User: A phenylalanine on an edge strand of my target, a Roadblock/LC7 domain-containing protein from a Calditrichota bacterium, lies against a 94-residue minibinder.

The target sequence is: MIRQFFLQVIEQKGTEAIGIFSHDGKMLDNWLASGSSDNVLKDLGETFLHIYSVLSRPDMAELKEIQISFDKGMVFARASERFYLLVIQRHNANPNLIRMAANCGIHELENHRKGQRMIRKLPEQSLSKKHFNELDEVEKIMLDHIMR

The starting binder is: DELGRIEIKLTKGELKKYAKLIKKFAKASKKKDDDDEDDLDDILEELLDFISDVSPNVKSRQAKGIAIYILNKIYKAFQKLDDDDDDDDDKKKK

A model of the two together, with the target as the first chain:
């Protein structure tokens, strides 16, 4: 699945990991650069599940796309109807190219028969999952002060 | 309503500044005394101002808070991925 639709992302220098997750946080498929572990994908997969779950509340704007770049790397995340994509890159690659290639791959996945069949088998929504990503005390206090 | 996309670019110096602010907030939050509630609010406002500087298209307080949370998680994840942090904690590798 990932090698078929995200080859252009894989081919960019510095791409370390790509993951596709269902809305219940399960990793459906992944790609890892040689010598890389899936630990960061698993951690960030749970993190973005929580982010997207919080943003499904009616009093908050819908967040689809997150991209953060810094000297040690780049993370790109994009939510779709029943899954979300994570791309993790080491080094400061071209984040605009990654964004474009990833969005093209998601579009192809959503319009391909195999992709649509996979998507239809996924849970419709998992936003009622409480405590699946427990916040530490600092994060809870911070979010309480921000979201008041 | 315009929160459909968050984009943040950090220099090495900005990332270090963020890491210091988060450590400051974590330290203040553990005390939870009356004196420290003002410190928490002050540190949070510094964090919100920081997000305004590095991502000017993220405008609402809620969007900035989500950005802070995301940065905190991503920063921690990359520390796990690479224990070769350049300066702050690893200078004491003896």
């Amino acid at each position: 699945m990932i090698r078929q639709f995200f080859l252009q992302v894989i081919e960019q220098k510095g791409t370390e990991a790509i993951g596709i997750f269902s809305h219940d946080g399960k990793m459906l498929d992944n790609w890892l650069a040689s010598g890389s572990s899936d630990n960061v994908l698993k951690d960030l997969g749970e993190t973005f599940l929580h982010i997207y779950s919080v943003l499904s509340r009616p009093d908050m704007a819908e967040l689809k796309e997150i991209q953060i770049s810094f000297d040690k790397g780049m993370v790109f995340a994009r939510a779709s109807e029943r899954f979300y994509l994570l791309v993790i890159q080491r080094h400061n690659a071209n984040p605009n190219l990654i964004r474009m290639a990833a969005n093209c791959g998601i579009h192809e996945l959503e319009n391909h028969r195999k992709g649509q069949r996979m998507i239809r088998k996924l849970p419709e929504q998992s936003l009622s999952k409480k405590h699946f990503n427990e916040l530490d005390e600092v994060e809870k206090i911070m979010l309480d002060h921000i979201m008041r | 309503d315009e929160l459909g996309r968050i984009e943040i670019k950090l220099t090495k110096g900005e990332l270090k500044k963020y890491a210091k602010l988060i450590k400051k907030f974590a330290k203040a939050s553990k005390k939870k005394d009356d004196d420290d509630e003002d410190d928490l609010d002050d540190i949070l406002e510094e964090l919100l101002d920081f997000i305004s500087d590095v991502s000017p298209n993220v405008k609402s307080r809620q969007a900035k808070g989500i950005a802070i949370y995301i940065l905190n998680k991503i920063y921690k994840a990359f520390q796990k991925l690479d224990d070769d942090d350049d300066d702050d904690d690893d200078k004491k590798k003896k």

How do they meet?

Advisor: That residue is the target's Phe70. The binder's first strand pairs with the target's Glu65 to Ser69, its third helix covers a hydrophobic patch around target Ile51, Leu55 and Phe70, and its other helices meet the target's C-terminal helix. All structures and binding outcomes here are predictions, with no measured affinities behind them.

User: What does editing the binder to Arg5Phe/Ser29Ala/Leu44Phe do?

Advisor: This variant is predicted to strengthen binding and becomes the baseline. On the binder's strand, Arg5 forms a salt bridge with target Glu65 but sits near the positive Arg99. Phe5 packs against both and against Gln67, plausibly relieving repulsion. Ala29 only grazes target Ile141, and Phe44 keeps target His145 while losing Ile146. No edit can be credited alone.

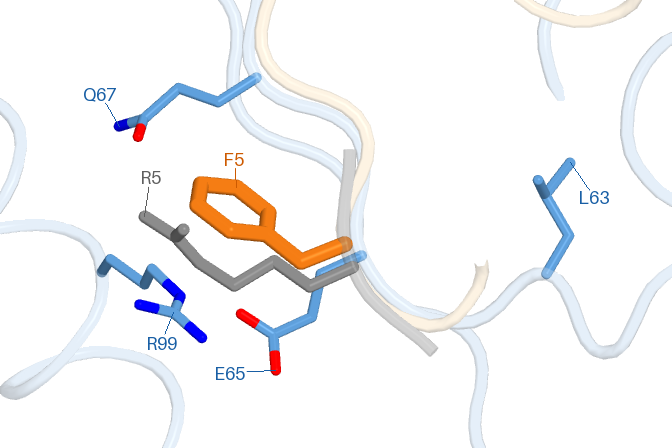
Arg5Phe is shown beside target Glu65, Gln67 and Arg99, with the old side chain gray, the new one orange and target residues blue. Throughout, dashed lines are the polar contacts of just the one model drawn; the discussion ignores those that don't recur across predictions.

User: What about Ile6Arg/Gly65Gln?

Advisor: Predicted binding weakens sharply, and the binder cannot be placed reliably. In the baseline, Ile6 rests on target Leu63, while Gly65 in the third helix skims target Ile146. A charge in a greasy spot or crowding at the glycine could be responsible.

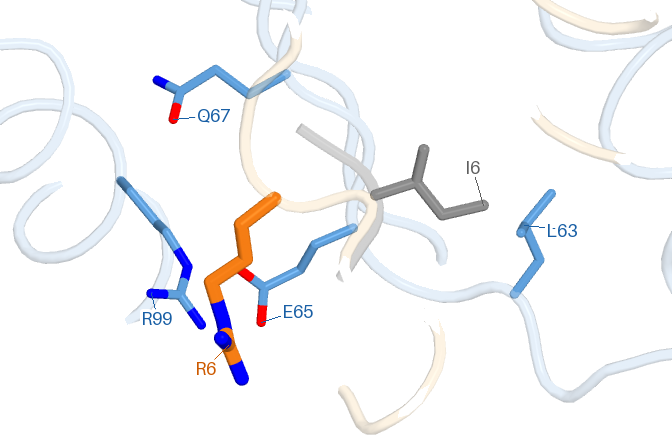
Ile6Arg is overlaid on the baseline pose near target Leu63, Glu65 and Gln67.

User: And Glu7Ala/Tyr69Ser?

Advisor: The pair is predicted to weaken binding greatly. Tyr69, in the third helix, reaches across target Val54, Leu55, Glu139, Met142, Leu143 and Ile146, whereas serine merely brushes Met142. Position 7 hardly meets target Gln67 either way, so the emptied pocket is the likelier cause.

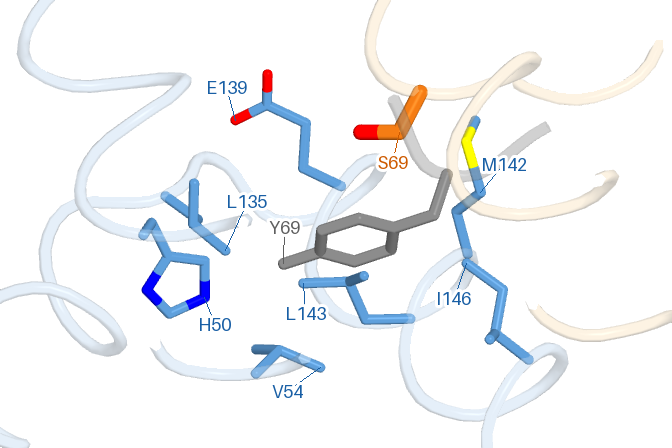
Tyr69Ser is shown among target Val54, Met142, Leu143 and Ile146.

User: How does Leu10Ile/Ile68Thr/Phe78Leu fare?

Advisor: Predicted binding is essentially unchanged, so the baseline stays. Ile10 keeps the backbone hydrogen bond to target Ser69 and adds packing on Phe70. Thr68 still meets target Met142. Leu78 retains target Phe70 but loses Leu44 and Val75, so gains and losses may cancel.

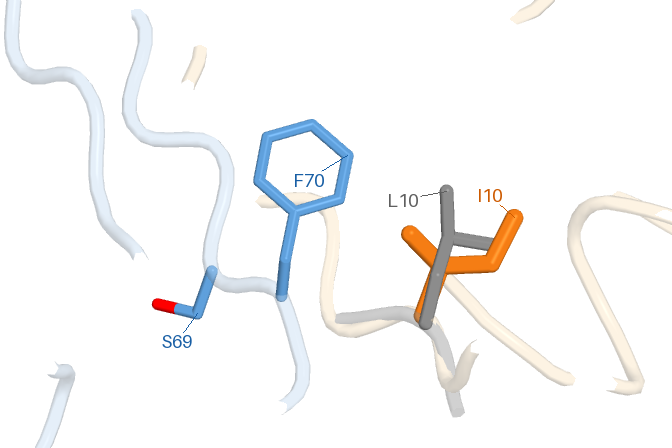
Leu10Ile is shown with target Ser69 and Phe70.

User: What happens with Phe44Lys/Ile66Phe/Lys76Gln?

Advisor: These edits are predicted to weaken binding. Phe66 extends from target Leu55 to Met60 and Met147, and Lys44 lies along target His145 and Ile146. However, Gln76 gives up the lysine's salt bridges to target Asp136 and Glu139, which may outweigh the added packing.

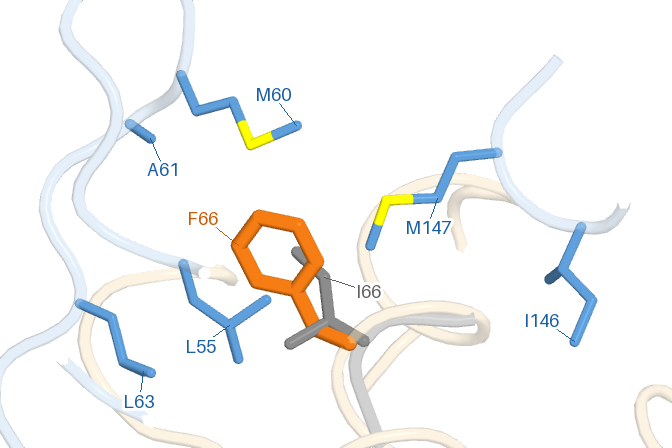
Ile66Phe is shown near target Leu55, Met60 and Met147.

User: And Gly4Ile/Gln62Gly/Ile66Val?

Advisor: The prediction is weaker binding. Ile4, in the loop before the strand, adds packing and a backbone hydrogen bond with target Lys64. Gly62 loses the glutamine's contact with target Met60, and the smaller Val66 stays on target Leu55. Trimming the third helix may cost more than the loop gains.

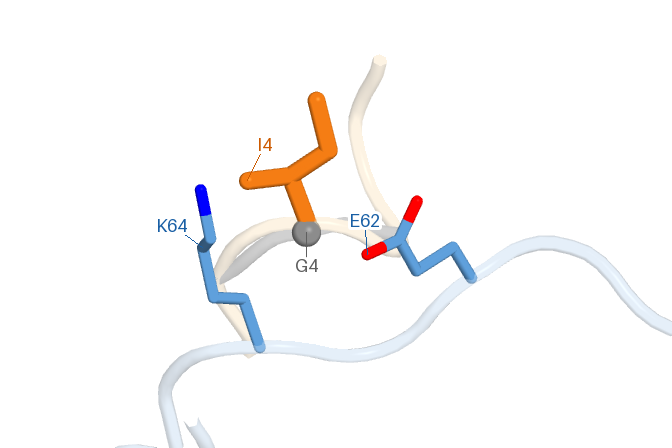
Gly4Ile is shown beside target Glu62 and Lys64.

User: What does Phe5Val/Ala26Val/Gln62Ile do?

Advisor: It leaves predicted binding about level. Val5 only skims target Glu65 and Arg99, while Val26 and Ile62 keep their predecessors' contacts with target Val138 and Met60. The ring at position 5 seems dispensable, at least in this combination.

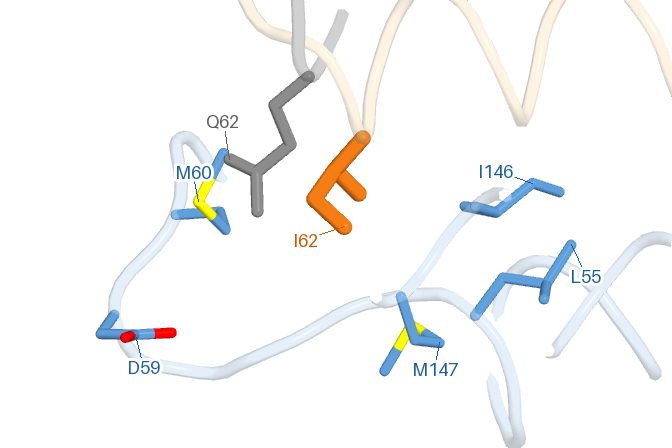
Gln62Ile is shown near target Asp59, Met60 and Met147.

User: How about Phe5Lys/Lys9Tyr/Lys80His?

Advisor: Binding is predicted to weaken. Lys5 keeps target Glu65, loses Gln67 and puts a positive charge back beside Arg99. Tyr9 gains packing on target Ser69, and position 80 remains barely in reach of target Asp43. Repulsion at position 5 would fit the results with arginine, phenylalanine and valine too.

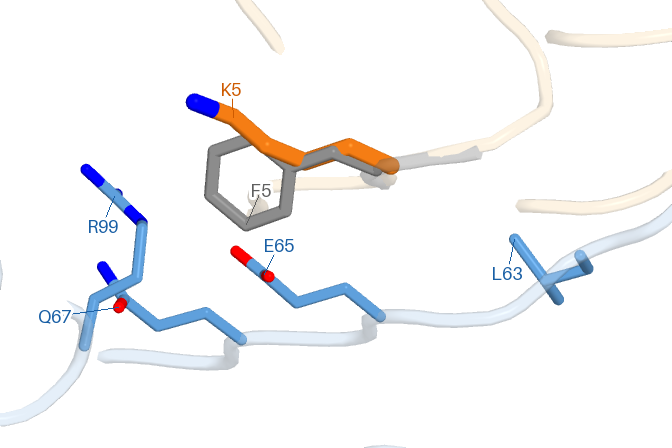
Phe5Lys is shown with target Glu65, Gln67 and Arg99.

User: And Gln62Lys/Tyr69Phe/Lys76Arg?

Advisor: No clear change in binding is predicted. Phe69 fills much the same pocket as tyrosine, exchanging target Ile146 for Leu135, which suggests the ring matters more than the hydroxyl. Arg76 preserves the salt bridges to target Asp136 and Glu139. Lys62 adds a hydrogen bond to the backbone of target Asp59, without evident benefit.

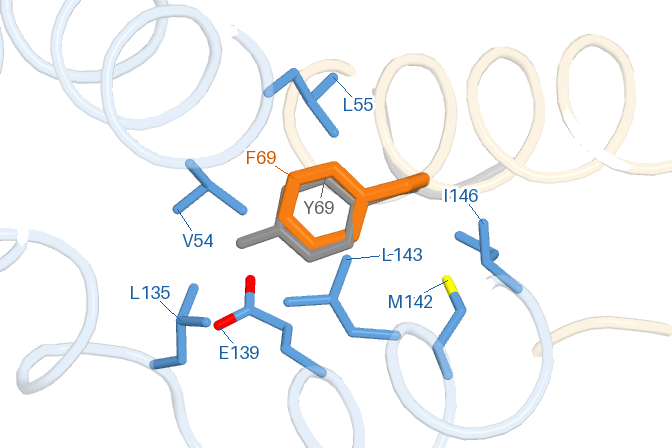
Tyr69Phe is shown among target Val54, Leu55, Leu135 and Met142.

User: What comes of Ala29Gln/Asp41Ala?

Advisor: This variant is predicted to weaken binding. Gln29 packs more fully against target Val138 and Ile141, but Ala41, in the second helix, loses the aspartate's hydrogen bond to target His145 and salt bridge to Arg148. Losing that polar anchor is a plausible cause, though binder Tyr69 also slips off target Val54 and Leu143.

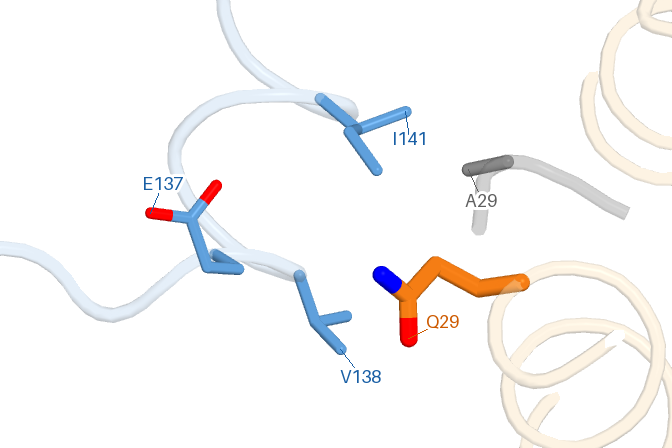
Ala29Gln is shown beside target Val138 and Ile141.

User: What about Gly4Lys/Ile6Leu?

Advisor: The pair is predicted to strengthen binding and becomes the new baseline. Lys4 forms a salt bridge with target Glu62 and adds a backbone hydrogen bond to Lys64. Leu6 keeps the strand pairing but no longer packs on target Leu63. Binder Tyr69 also gains a hydrogen bond to target His50. Isoleucine at position 4 makes the same backbone bonds, so the charge may help, though neither edit is isolated.

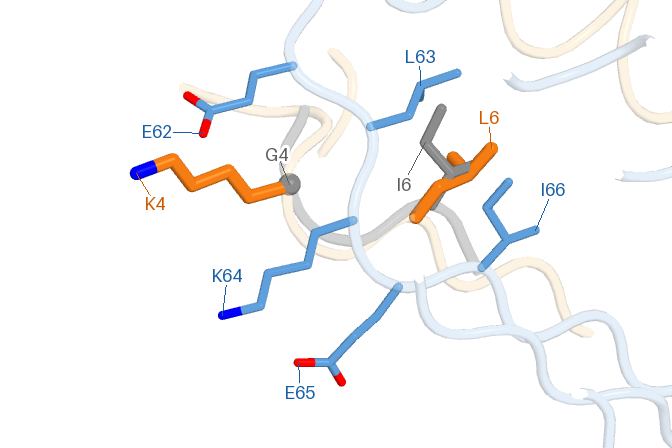
Gly4Lys/Ile6Leu is shown along target Glu62 to Ile66.

User: How does Phe25Tyr/Gln62Val fare?

Advisor: It is predicted to weaken binding. In the first helix, Tyr25 keeps target Val138 and Met142 but trades Ile141 for packing and a hydrogen bond with His145. Val62 settles onto target Met60, which the glutamine only grazes. Lys4 loses its salt bridge, but the contacts offer no clear explanation.

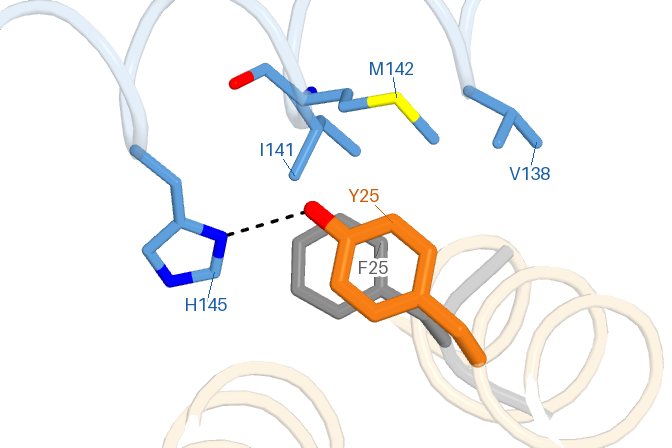
Phe25Tyr is shown with target Val138, Ile141, Met142 and His145.

User: And Glu7Arg/Ile74Leu?

Advisor: Predicted binding weakens, although Arg7 gains hydrogen bonds to target Gln67 and Asn96. In the third helix, Ile74 packs against target Phe48, Ile51 and Ile68, and leucine loses Ile51. The pocket may prefer isoleucine's shape, or Arg7 may be unwelcome near target Arg99.

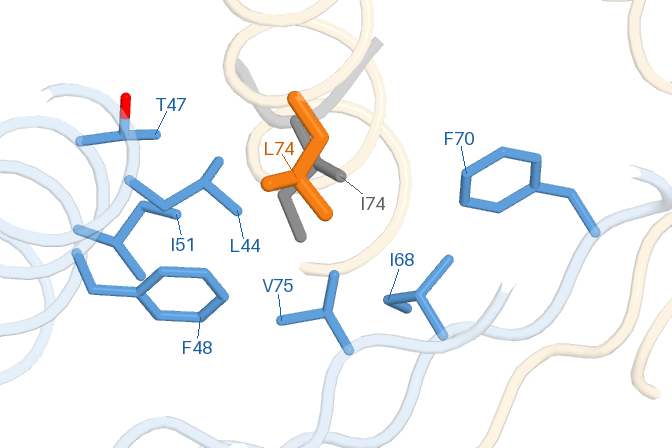
Ile74Leu is shown among target Phe48, Ile51 and Ile68.

User: What does Leu71Asp/Ile74Ser do?

Advisor: It is predicted to weaken binding severely, leaving no trustworthy model of the complex. Serine would probably leave Ile74's hydrophobic pocket unfilled. Leu71 only brushes target Ile68, but an aspartate there could bury a charge or disturb the binder's own fold.

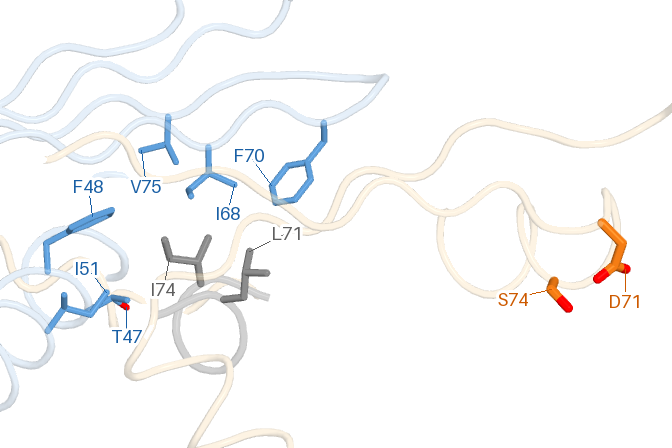
Leu71Asp/Ile74Ser is overlaid on the baseline pose near target Phe48, Ile51 and Ile68.

User: How about Lys12Tyr/Phe25Trp?

Advisor: Weaker binding is predicted. Tyr12 replaces the lysine's packing on target Asp71 with a backbone hydrogen bond. Trp25 keeps the phenylalanine's contacts and adds target His145, yet Lys4 loses target Glu62 and Tyr69 packs less on target His50. The larger ring may shift the binder, or Lys12's charge may be missed.

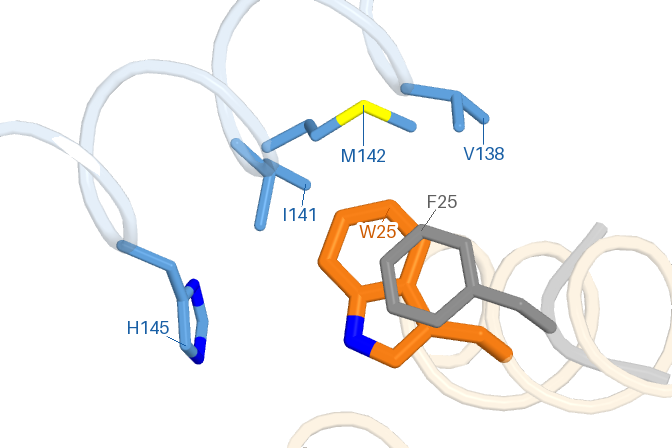
Phe25Trp is shown against target Val138, Ile141, Met142 and His145.

User: And Phe25Tyr/Asn72Phe/Lys73Gln?

Advisor: Predicted binding holds about steady. Tyr25 again hydrogen bonds to target His145, Phe72 adds target Val138 to the Met142 contact, and Gln73 turns a salt bridge with target Glu139 into a hydrogen bond. Lys4's salt bridge disappears here too, so neither that loss nor Tyr25 necessarily brings a net penalty.

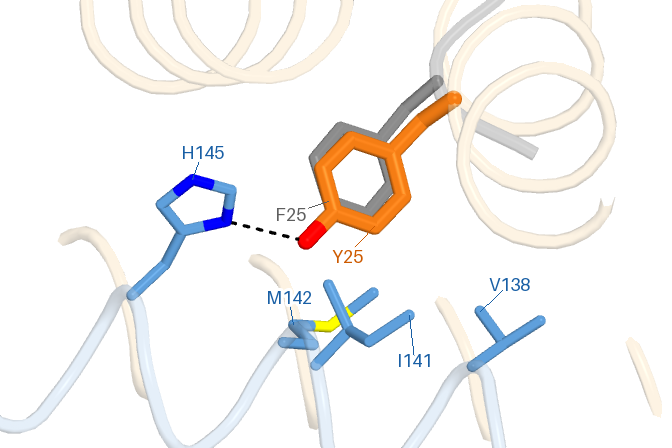
Phe25Tyr is shown near target Val138, Met142 and His145.

User: Which design comes out best?

Advisor: The baseline carrying Gly4Lys/Arg5Phe/Ile6Leu/Ser29Ala/Leu44Phe is predicted to bind much more strongly than the start, with a confidently modelled interface.

Its sequence is: DELKFLEIKLTKGELKKYAKLIKKFAKAAKKKDDDDEDDLDDIFEELLDFISDVSPNVKSRQAKGIAIYILNKIYKAFQKLDDDDDDDDDKKKK

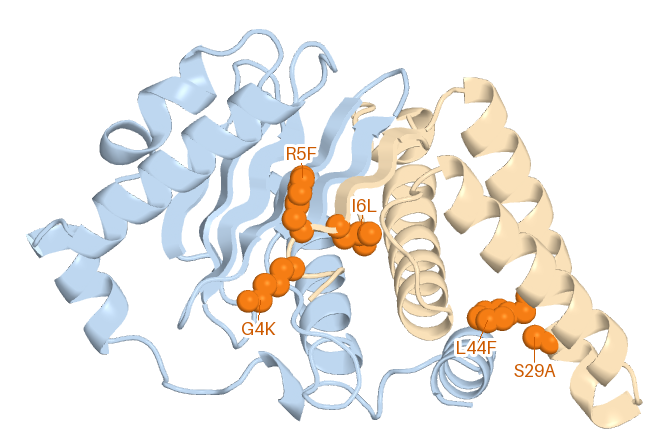
The final complex is shown with the target pale blue, the binder pale orange and side chains that differ from the start as orange spheres.

User: So what does this target want from a binder?

Advisor: The predictions favor a strand whose backbone, from binder positions 4 to 10, pairs with target Lys64 to Ser69. Along it, they favor lysine at 4 near target Glu62, an uncharged residue at 5 beside target Arg99, and an aliphatic one at 6.

The third helix appears to carry the hydrophobic core of the interface, with an aromatic ring at 69 reaching target Leu55 and Met142, and isoleucine at 74 against target Phe48, Ile51 and Ile68. Around that core, the favored designs keep phenylalanine at 25 on target Val138 and Met142, aspartate at 41 for target His145 and Arg148, and a positive residue at 76 for target Asp136.

The largest predicted losses come with serine at 69, arginine at 6 plus glutamine at 65, and aspartate at 71 plus serine at 74. These are the edits to avoid first, and extra contacts at the rim do not reliably improve predicted binding. Because every variant combines edits, each single-position preference remains an inference.